# Shaping a nanobody against a DUF1508 protein

The target is a DUF1508 domain-containing protein from Gammaproteobacteria, and the sequence used here may be just one domain of it.

Target sequence: MASKYKLFKGTDGQYYFSLTAENGERILQSEGYLQKAGAQNGIQSCRAHSPVDWNYKQHQSLSGFWFTLTAVNGQVIGRSEMYVSAAGRDNGIAAVKRCGPFAPVEDLTPASAY

The site combines helical target residues (Q44, S45, R47, A48, H49, K97 and R98) with loop residues (M1, A2, E22, P51, V52, P101 and F102).

Starting nanobody sequence: DVQLVESGGGLVQAGGSLRVSCAASGRTFSINSFGWFRQAPGKEREFVAAIRWSDGSTYYADSVKGRFTISRDSAKNTVYLQMNSLKPEDTAVYYCAALVVVIDYSSGDITADIYWGQGTQVTVSS

Predicted starting complex, target first:
């Protein structure tokens, strides 16, 4: 199974992307965008920022461990799932670094009917 | 505005070794990362290896770890894939890819484009 960016429209009407690893697990999820072009630009930002360690912010709480990937302008590109351990979070970061630069885009958004 | 030329493909016996090269030309100062991909007949193009240009960090698909090594010559804008212990299932066209990133700090705009070479055939006979 190959890694992919999945570009999709959520039930709230907003556009999203997610990045999936080679095993199909979602390793990064974007925030919602009002327009498809915003989500497409988010994918470009993810490719550009994913290789660089300091773009990752590591977080923890009583609920678990997670990370965010941020752009040089401070905008959050995406966030991980909740992990049960810091080691799991670190493995997730490594997966985003591996997959982010080159993963192809699968466009799952609805085609225009008109 | 980046051109990639792969070379070094050919026919090799199983268990043998081969080195493929990828030379970049054009607007190469914006290259963020290089990657190697491969495509066998009837299959999707798959990731093989990547190298981050700034610090040389490397990444490998599980199927090639321990057998393949990606490396670079930054003075020549050239990336290499050393393929050892080759198996018939490694037979594919090998493609070089470059991720070119341009950040406009005044507007915050980012472009991240992938450029591909034409590919070089690697055939591993049993």
């Amino acid at each position: 199974m190959a890694s992919k960016y999945k570009l999709f429209k959520g039930t709230d009407g907003q556009y999203y992307f997610s990045l999936t690893a080679e095993n199909g697990e979602r390793i990064l999820q974007s925030e919602g965008y009002l327009q498809k072009a915003g989500a497409q630009n988010g994918i470009q930002s993810c490719r550009a920022h994913s290789p660089v360690d300091w773009n990752y912010k590591q977080h923890q709480s009583l609920s678990g461990f997670w990370f965010t990937l941020t752009a040089v302008n401070g905008q959050v590109i995406g966030r991980s799932e909740m992990y049960v351990s810091a080691a799991g979070r670190d493995n997730g970061i490594a997966a985003v670094k591996r997959c982010g630069p080159f993963a192809p885009v699968e466009d799952l958004t609805p085609a225009s009917a008109y | 505005d980046v051109q990639l030329v792969e070379s070094g493909g050919g026919l090799v016996q199983a268990g043998g070794s081969l080195r493929v090269s990828c030379a970049a030309s054009g607007r190469t100062f914006s290259i963020n990362s290089f990657g190697w991909f491969r495509q066998a007949p009837g299959k999707e193009r798959e990731f093989v290896a990547a190298i981050r240009w700034s610090d040389g960090s490397t990444y490998y698909a599980d199927s090639v770890k321990g057998r393949f090594t990606i490396s670079r010559d930054s003075a020549k804008n050239t990336v290499y894939l050393q393929m050892n212990s080759l198996k018939p299932e490694d037979t594919a066209v090998y493609y070089c890819a470059a991720l070119v990133v341009v950040i406009d700090y005044s507007s915050g705009d980012i472009t991240a484009d992938i450029y591909w070479g034409q590919g070089t055939q690697v055939t591993v006979s049993s």

Every structure and every effect on binding described here is computed, not measured. Each trial mutates the parent sequence, meaning the best design so far, and is compared with it. Mutations always belong to the binder, and numbering runs sequentially along each chain instead of following an antibody scheme.

## The nanobody's CDR loops

Trial 1. The model cannot place the starting nanobody on the target with confidence, so its contacts are unknown. What happens with A50F in CDR2, plus I110M and I114W in CDR3?

Prediction: The variant is less likely to bind, by the model, and is set aside. It gains two large aromatic side chains but still has no reliable placement, so contacts cannot explain the result.

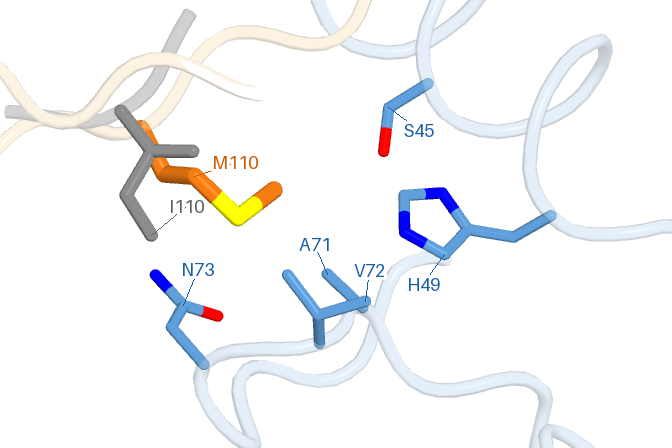
I110M near target S45, H49 and V72, with the old binder laid onto the new pose, the old side chain gray, the new one orange and target residues blue. These views use one predicted model apiece and draw its polar contacts as dashes; the text counts only contacts that most of the models share.

Trial 2. Binder Y105 and I110, both in CDR3, have no established partners. How does the pair Y105W and I110Q fare?

Prediction: Binding becomes less likely, and the parent sequence stays. The mutations enlarge a ring and trade a hydrophobic side chain for an amide, but the binder's position is too uncertain to suggest a cause.

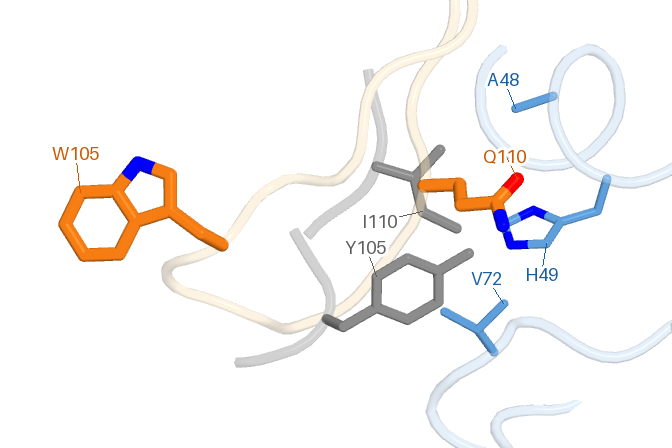
I110Q and Y105W with target A48, H49 and V72, the old binder laid onto the new pose.

Trial 3. What if each CDR changes at a position with unknown contacts, through F34Y in CDR1, Y59Q in CDR2 and L99E in CDR3?

Prediction: The model finds this design less likely to bind, so it is dropped. All three mutations add polarity, but no dependable complex emerges to show whether that matters.

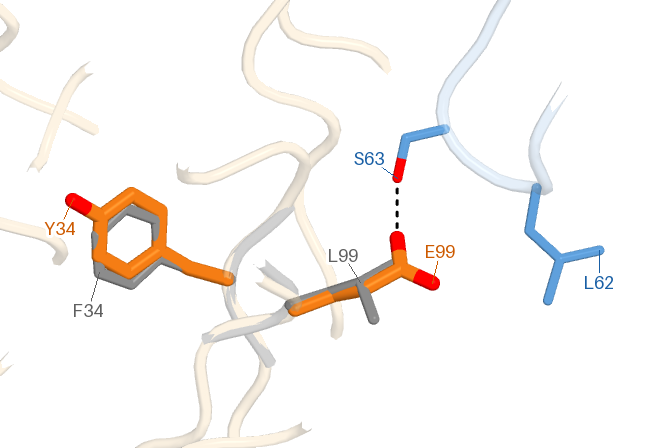
L99E and F34Y with target L62 and S63, the old binder overlaid on the new pose.

Trial 4. Binder F29 and S33 lie in CDR1, also without known partners. What comes of F29S with S33I?

Prediction: The nanobody is far more likely to bind, and both mutations enter the parent sequence. The model now places it confidently, with I33 against target P101 and F102, while S29 makes no consistent contact. A branched, nonpolar side chain plausibly suits those rings better than serine, though this trial cannot divide the credit between the mutations.

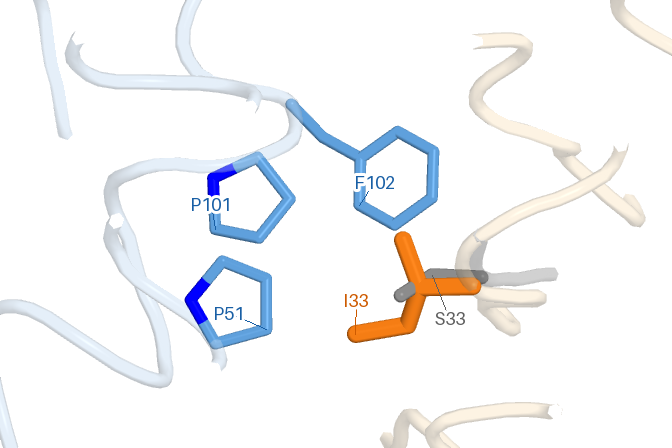
S33I with target P51, P101 and F102.

## CDR2 and the surface around target P51 and K97

Trial 5. Binder Y59 in CDR2 hydrogen-bonds to the backbone of target P51 and rests against K97. What does Y59I do?

Prediction: It makes binding more likely and is carried forward. I59 gives up the hydrogen bond and lies against target K97 and R98, while binder I110 loses its contact with target S45. Lysine and arginine have long hydrocarbon stems beneath their charged tips, and covering these may be worth more than the lost bond.

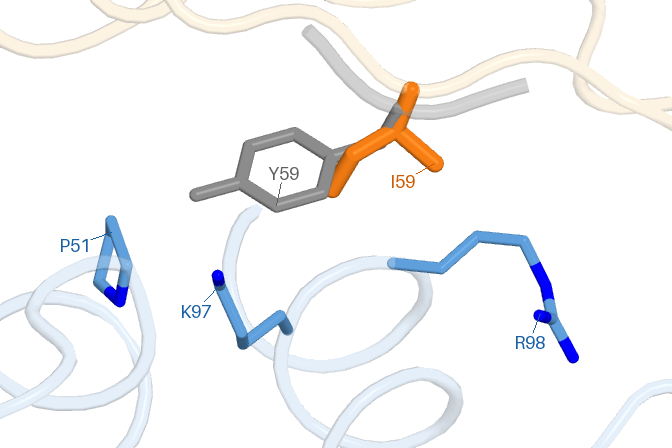
Y59I with target P51, K97 and R98.

Trial 6. In CDR2, binder R52 grazes target P51 and V52, and I59 meets target K97 and R98. In CDR3, I114 sits against target R47 and F102. What follows from R52L, I59Y and I114T together?

Prediction: The combination is far less likely to bind, and none of it is kept. L52 settles against target P51, Y59 regains its earlier contacts, and T114 only brushes target R47, P101 and F102. Undoing trial 5 probably costs something, as may the looser fit of the smaller, more polar threonine, but the effects are not separated here.

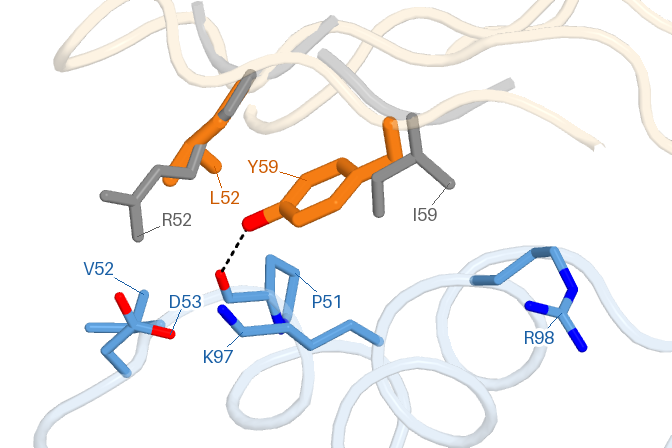
I59Y and R52L with target P51, V52, K97 and R98.

## Around target F102 and Q44

Trial 7. Binder N32 in CDR1, and A98 and T111 in CDR3, make glancing contact with target P51, F102 and Q44, respectively. What is the effect of N32D, A98G and T111S?

Prediction: The design is about as likely to bind as before, and the parent sequence is retained. D32 has no steady partner, while G98 and S111 keep the same faint contacts. These side chains seem to contribute little, although opposing effects could cancel.

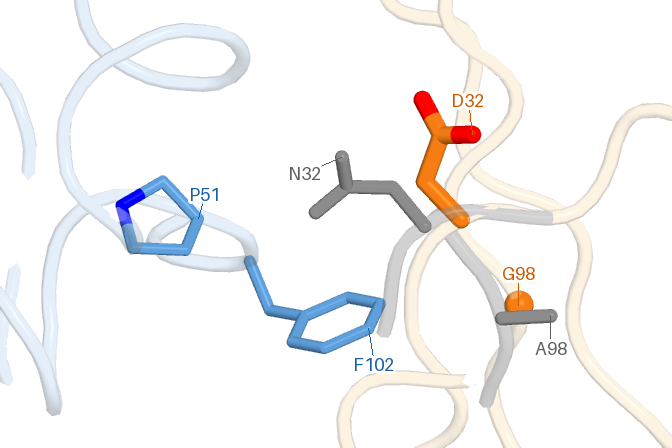
A98G and N32D with target P51 and F102.

Trial 8. Binder G35 in CDR1 is just within reach of target F102. How does the model respond to G35S alone?

Prediction: It rates binding far less likely, so glycine stays. S35 actually makes fuller contact with target F102. The likely explanation is crowding: glycine leaves room for the ring, whereas serine pushes a polar hydroxyl into that space. More contact need not mean a better fit.

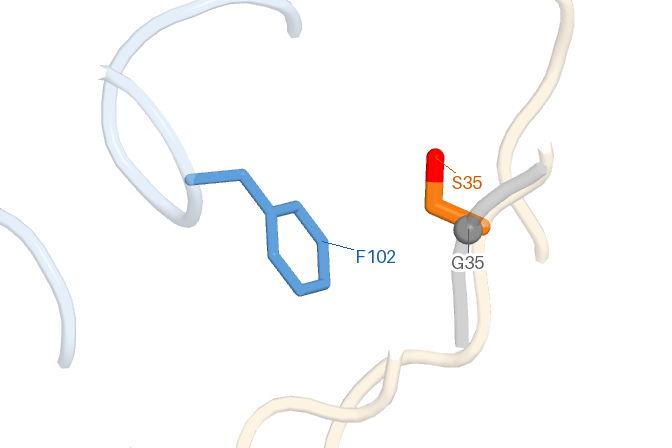
G35S with target F102.

Trial 9. Binder F34 in CDR1 skims target F102. A112 in CDR3 nestles against target Q44 and R47, and its backbone hydrogen-bonds to Q44. What happens with F34I and A112E?

Prediction: Far less likely to bind, this variant is discarded. The model no longer settles on a placement, so the new contacts are unknown. Glutamate might seem a natural partner for target R47, but it may not fit where alanine sits so close. F34I could also disturb the support for CDR1.

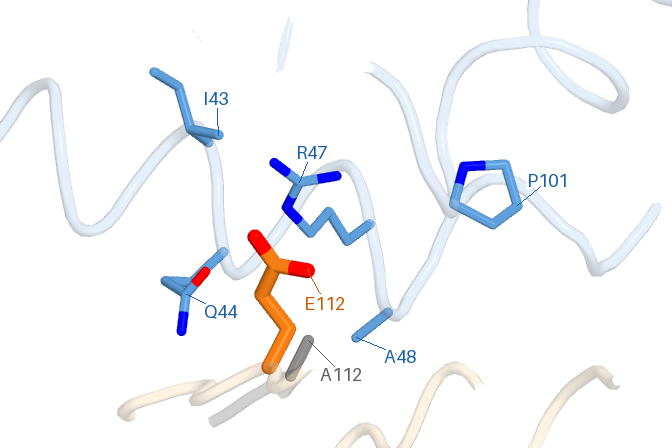
A112E with target Q44, R47, A48 and P101, the variant laid onto the earlier design's pose.

Trial 10. Binder F34 lightly touches target F102, I59 lies along target K97 and R98, and L99 in CDR3 presses on target R47, P101 and F102. What about F34L, I59R and L99F?

Prediction: Binding is far less likely, the placement becomes unreliable, and the parent sequence stands. Arginine would bring positive charge beside target K97 and R98, and phenylalanine may overfill the leucine's space. Both are inferences, and F34L may share the blame.

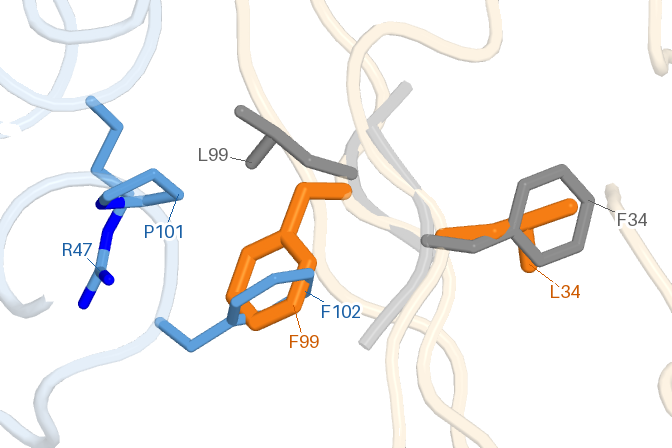
L99F and F34L with target R47, P101 and F102, the variant overlaid on the earlier design's pose.

## The target prolines P51 and P101

Trial 11. Binder R52 in CDR2 makes only marginal contact with target P51 and V52. What does R52L do on its own?

Prediction: By the model, the nanobody is more likely to bind, and L52 joins the parent sequence. It fits against target P51, whose nonpolar ring probably suits leucine better than a long, charged arginine. This suggests that the loss in trial 6 comes from I59Y, I114T or both, masking a useful mutation.

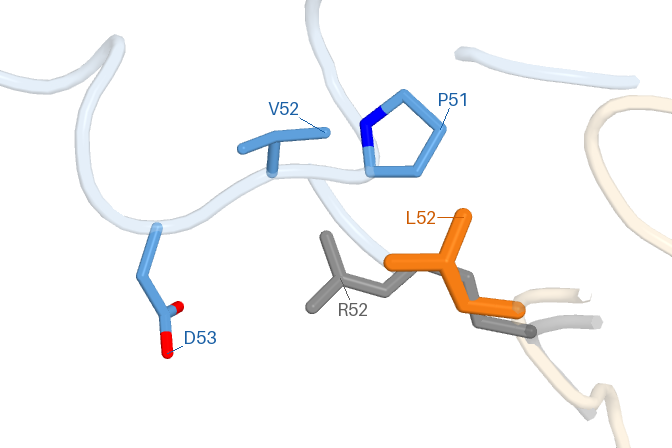
R52L with target P51, V52 and D53.

Trial 12. Binder I33 in CDR1 now contacts target P51, P101 and F102. How does I33T compare?

Prediction: The likelihood of binding is essentially unchanged, and isoleucine remains. T33 keeps only the contact with target F102. Threonine branches like isoleucine and retains a methyl group, which may be enough here, so the proline contacts appear dispensable at this position.

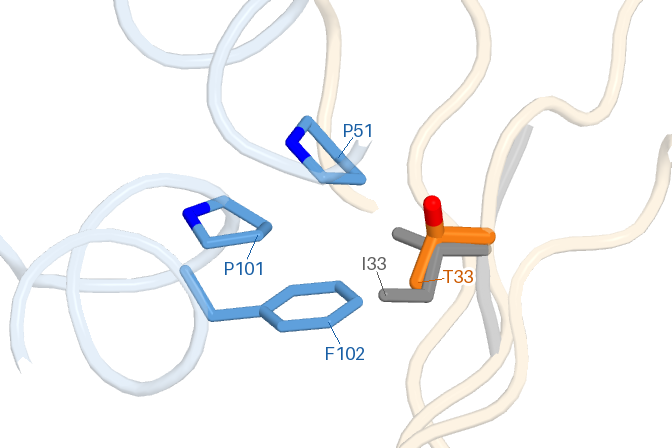
I33T with target P51, P101 and F102.

Trial 13. Binder I33 touches target P51, P101 and F102, L99 touches target R47, P101 and F102, and I114 leans on that same F102. What results from I33P, L99I and I114F?

Prediction: Together they leave the design far less likely to bind and are not adopted. No trustworthy complex is available for reading contacts. Proline restricts the backbone, isoleucine moves a branch point and phenylalanine adds bulk, so any of them could spoil the fit around target F102.

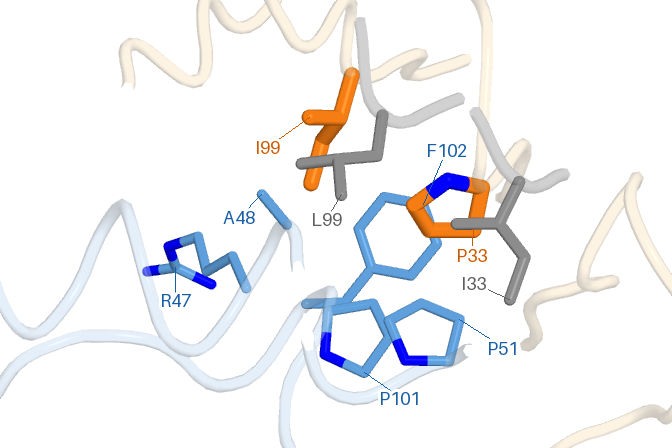
L99I and I33P with target R47, P51, P101 and F102.

## CDR3 and the target helix from Q44 to H49

Trial 14. Binder F34 in CDR1 grazes target F102. In CDR3, Y105 has no lasting contact and I110 again rests on target S45. What do F34M, Y105S and I110L bring?

Prediction: This design is more likely to bind, and all three mutations are carried forward. L110 lies against target Q44 and A48, while M34 and S105 have no steady target partner. A better fit of leucine along the helix is a plausible reason, but the other mutations could act through loop shape.

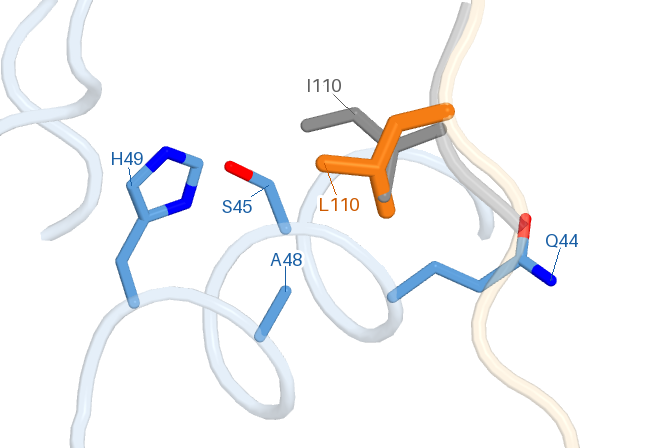
I110L with target Q44, S45, A48 and H49.

Trial 15. In CDR3, binder L99 meets target R47, P101 and F102, A112 meets target Q44 and R47, and I114 meets target R47 and F102. What happens with L99K, A112I and I114L?

Prediction: The model judges binding far less likely and can no longer position the nanobody reliably. The parent sequence is unchanged. Lysine would put a positive charge near target R47, isoleucine may crowd the alanine's place, and I114L alters side-chain shape. Their separate costs are unknown.

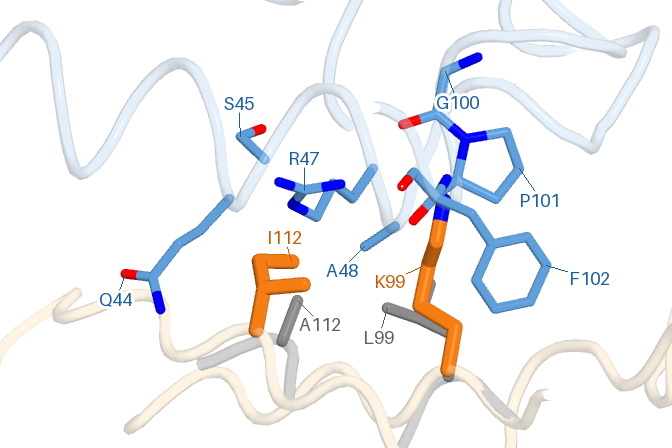
L99K and A112I with target Q44, R47, P101 and F102, the variant laid onto the earlier design's pose.

Trial 16. Binder N32 in CDR1 brushes target A48 and P51, and L110 in CDR3 sits on target Q44 and A48. How do N32D and L110E fare?

Prediction: The pair makes binding far less likely and is rejected. D32 has no stable contact, while E110 touches target A48 and H49 and hydrogen-bonds to H49. Since N32D is part of the neutral trial 7, L110E is the likelier cause. The new bond may not repay the loss of nonpolar packing and the cost of partly burying a charge.

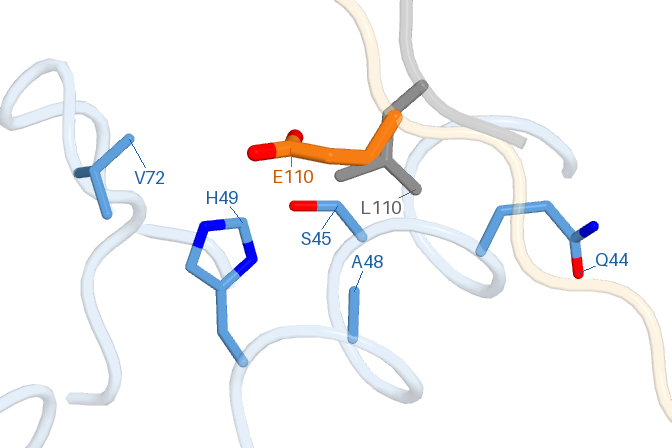
L110E with target Q44, S45, A48 and H49.

## The whole interface

The best design overall comes from trial 14 and is predicted to be far more likely to bind than the start. It carries F29S, S33I, F34M, R52L, Y59I, Y105S and I110L, and the model is confident of its interface.

Final sequence: DVQLVESGGGLVQAGGSLRVSCAASGRTSSINIMGWFRQAPGKEREFVAAILWSDGSTIYADSVKGRFTISRDSAKNTVYLQMNSLKPEDTAVYYCAALVVVIDSSSGDLTADIYWGQGTQVTVSS

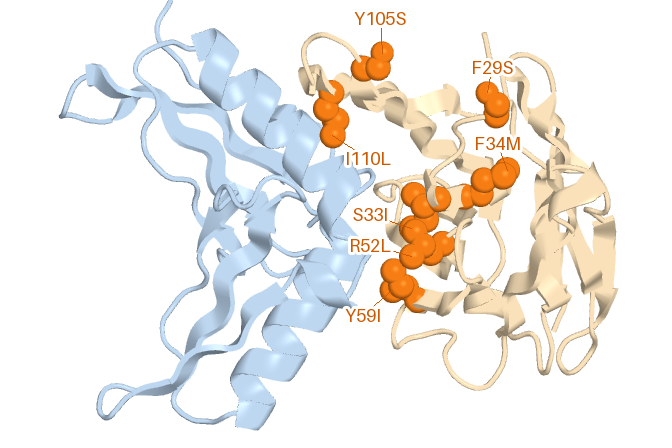
The final complex, with the target pale blue, the binder pale orange and side chains that differ from the start shown as orange spheres.

What does this target want from a binder?

The predictions favor a close, nonpolar fit around target F102, supplied by binder I33, A97, L99, I114 and framework F37. L99 and I114 also reach target R47. Position 33 accepts isoleucine or threonine, while position 35 strongly prefers glycine to serine.

Nearby, they favor aliphatic side chains: binder L52 on target P51 and V52, and binder I59 on target K97 and R98. Single mutations support both choices. Binder V101, L110 and the small A112 together cover the target helix at Q44, R47 and A48. Two more untested framework residues extend the interface: binder F47 meets target R98, and binder E44 contacts target M1 and A2, hydrogen-bonding to the A2 backbone.

The predictions discourage charge at binder positions 59, 99 and 110, extra bulk at 112, and replacing L99 or I114, though these cautions all come from combined mutations. Overall, they favor nonpolar side chains sized to the available space over an extra hydrogen bond or a possible charge pair.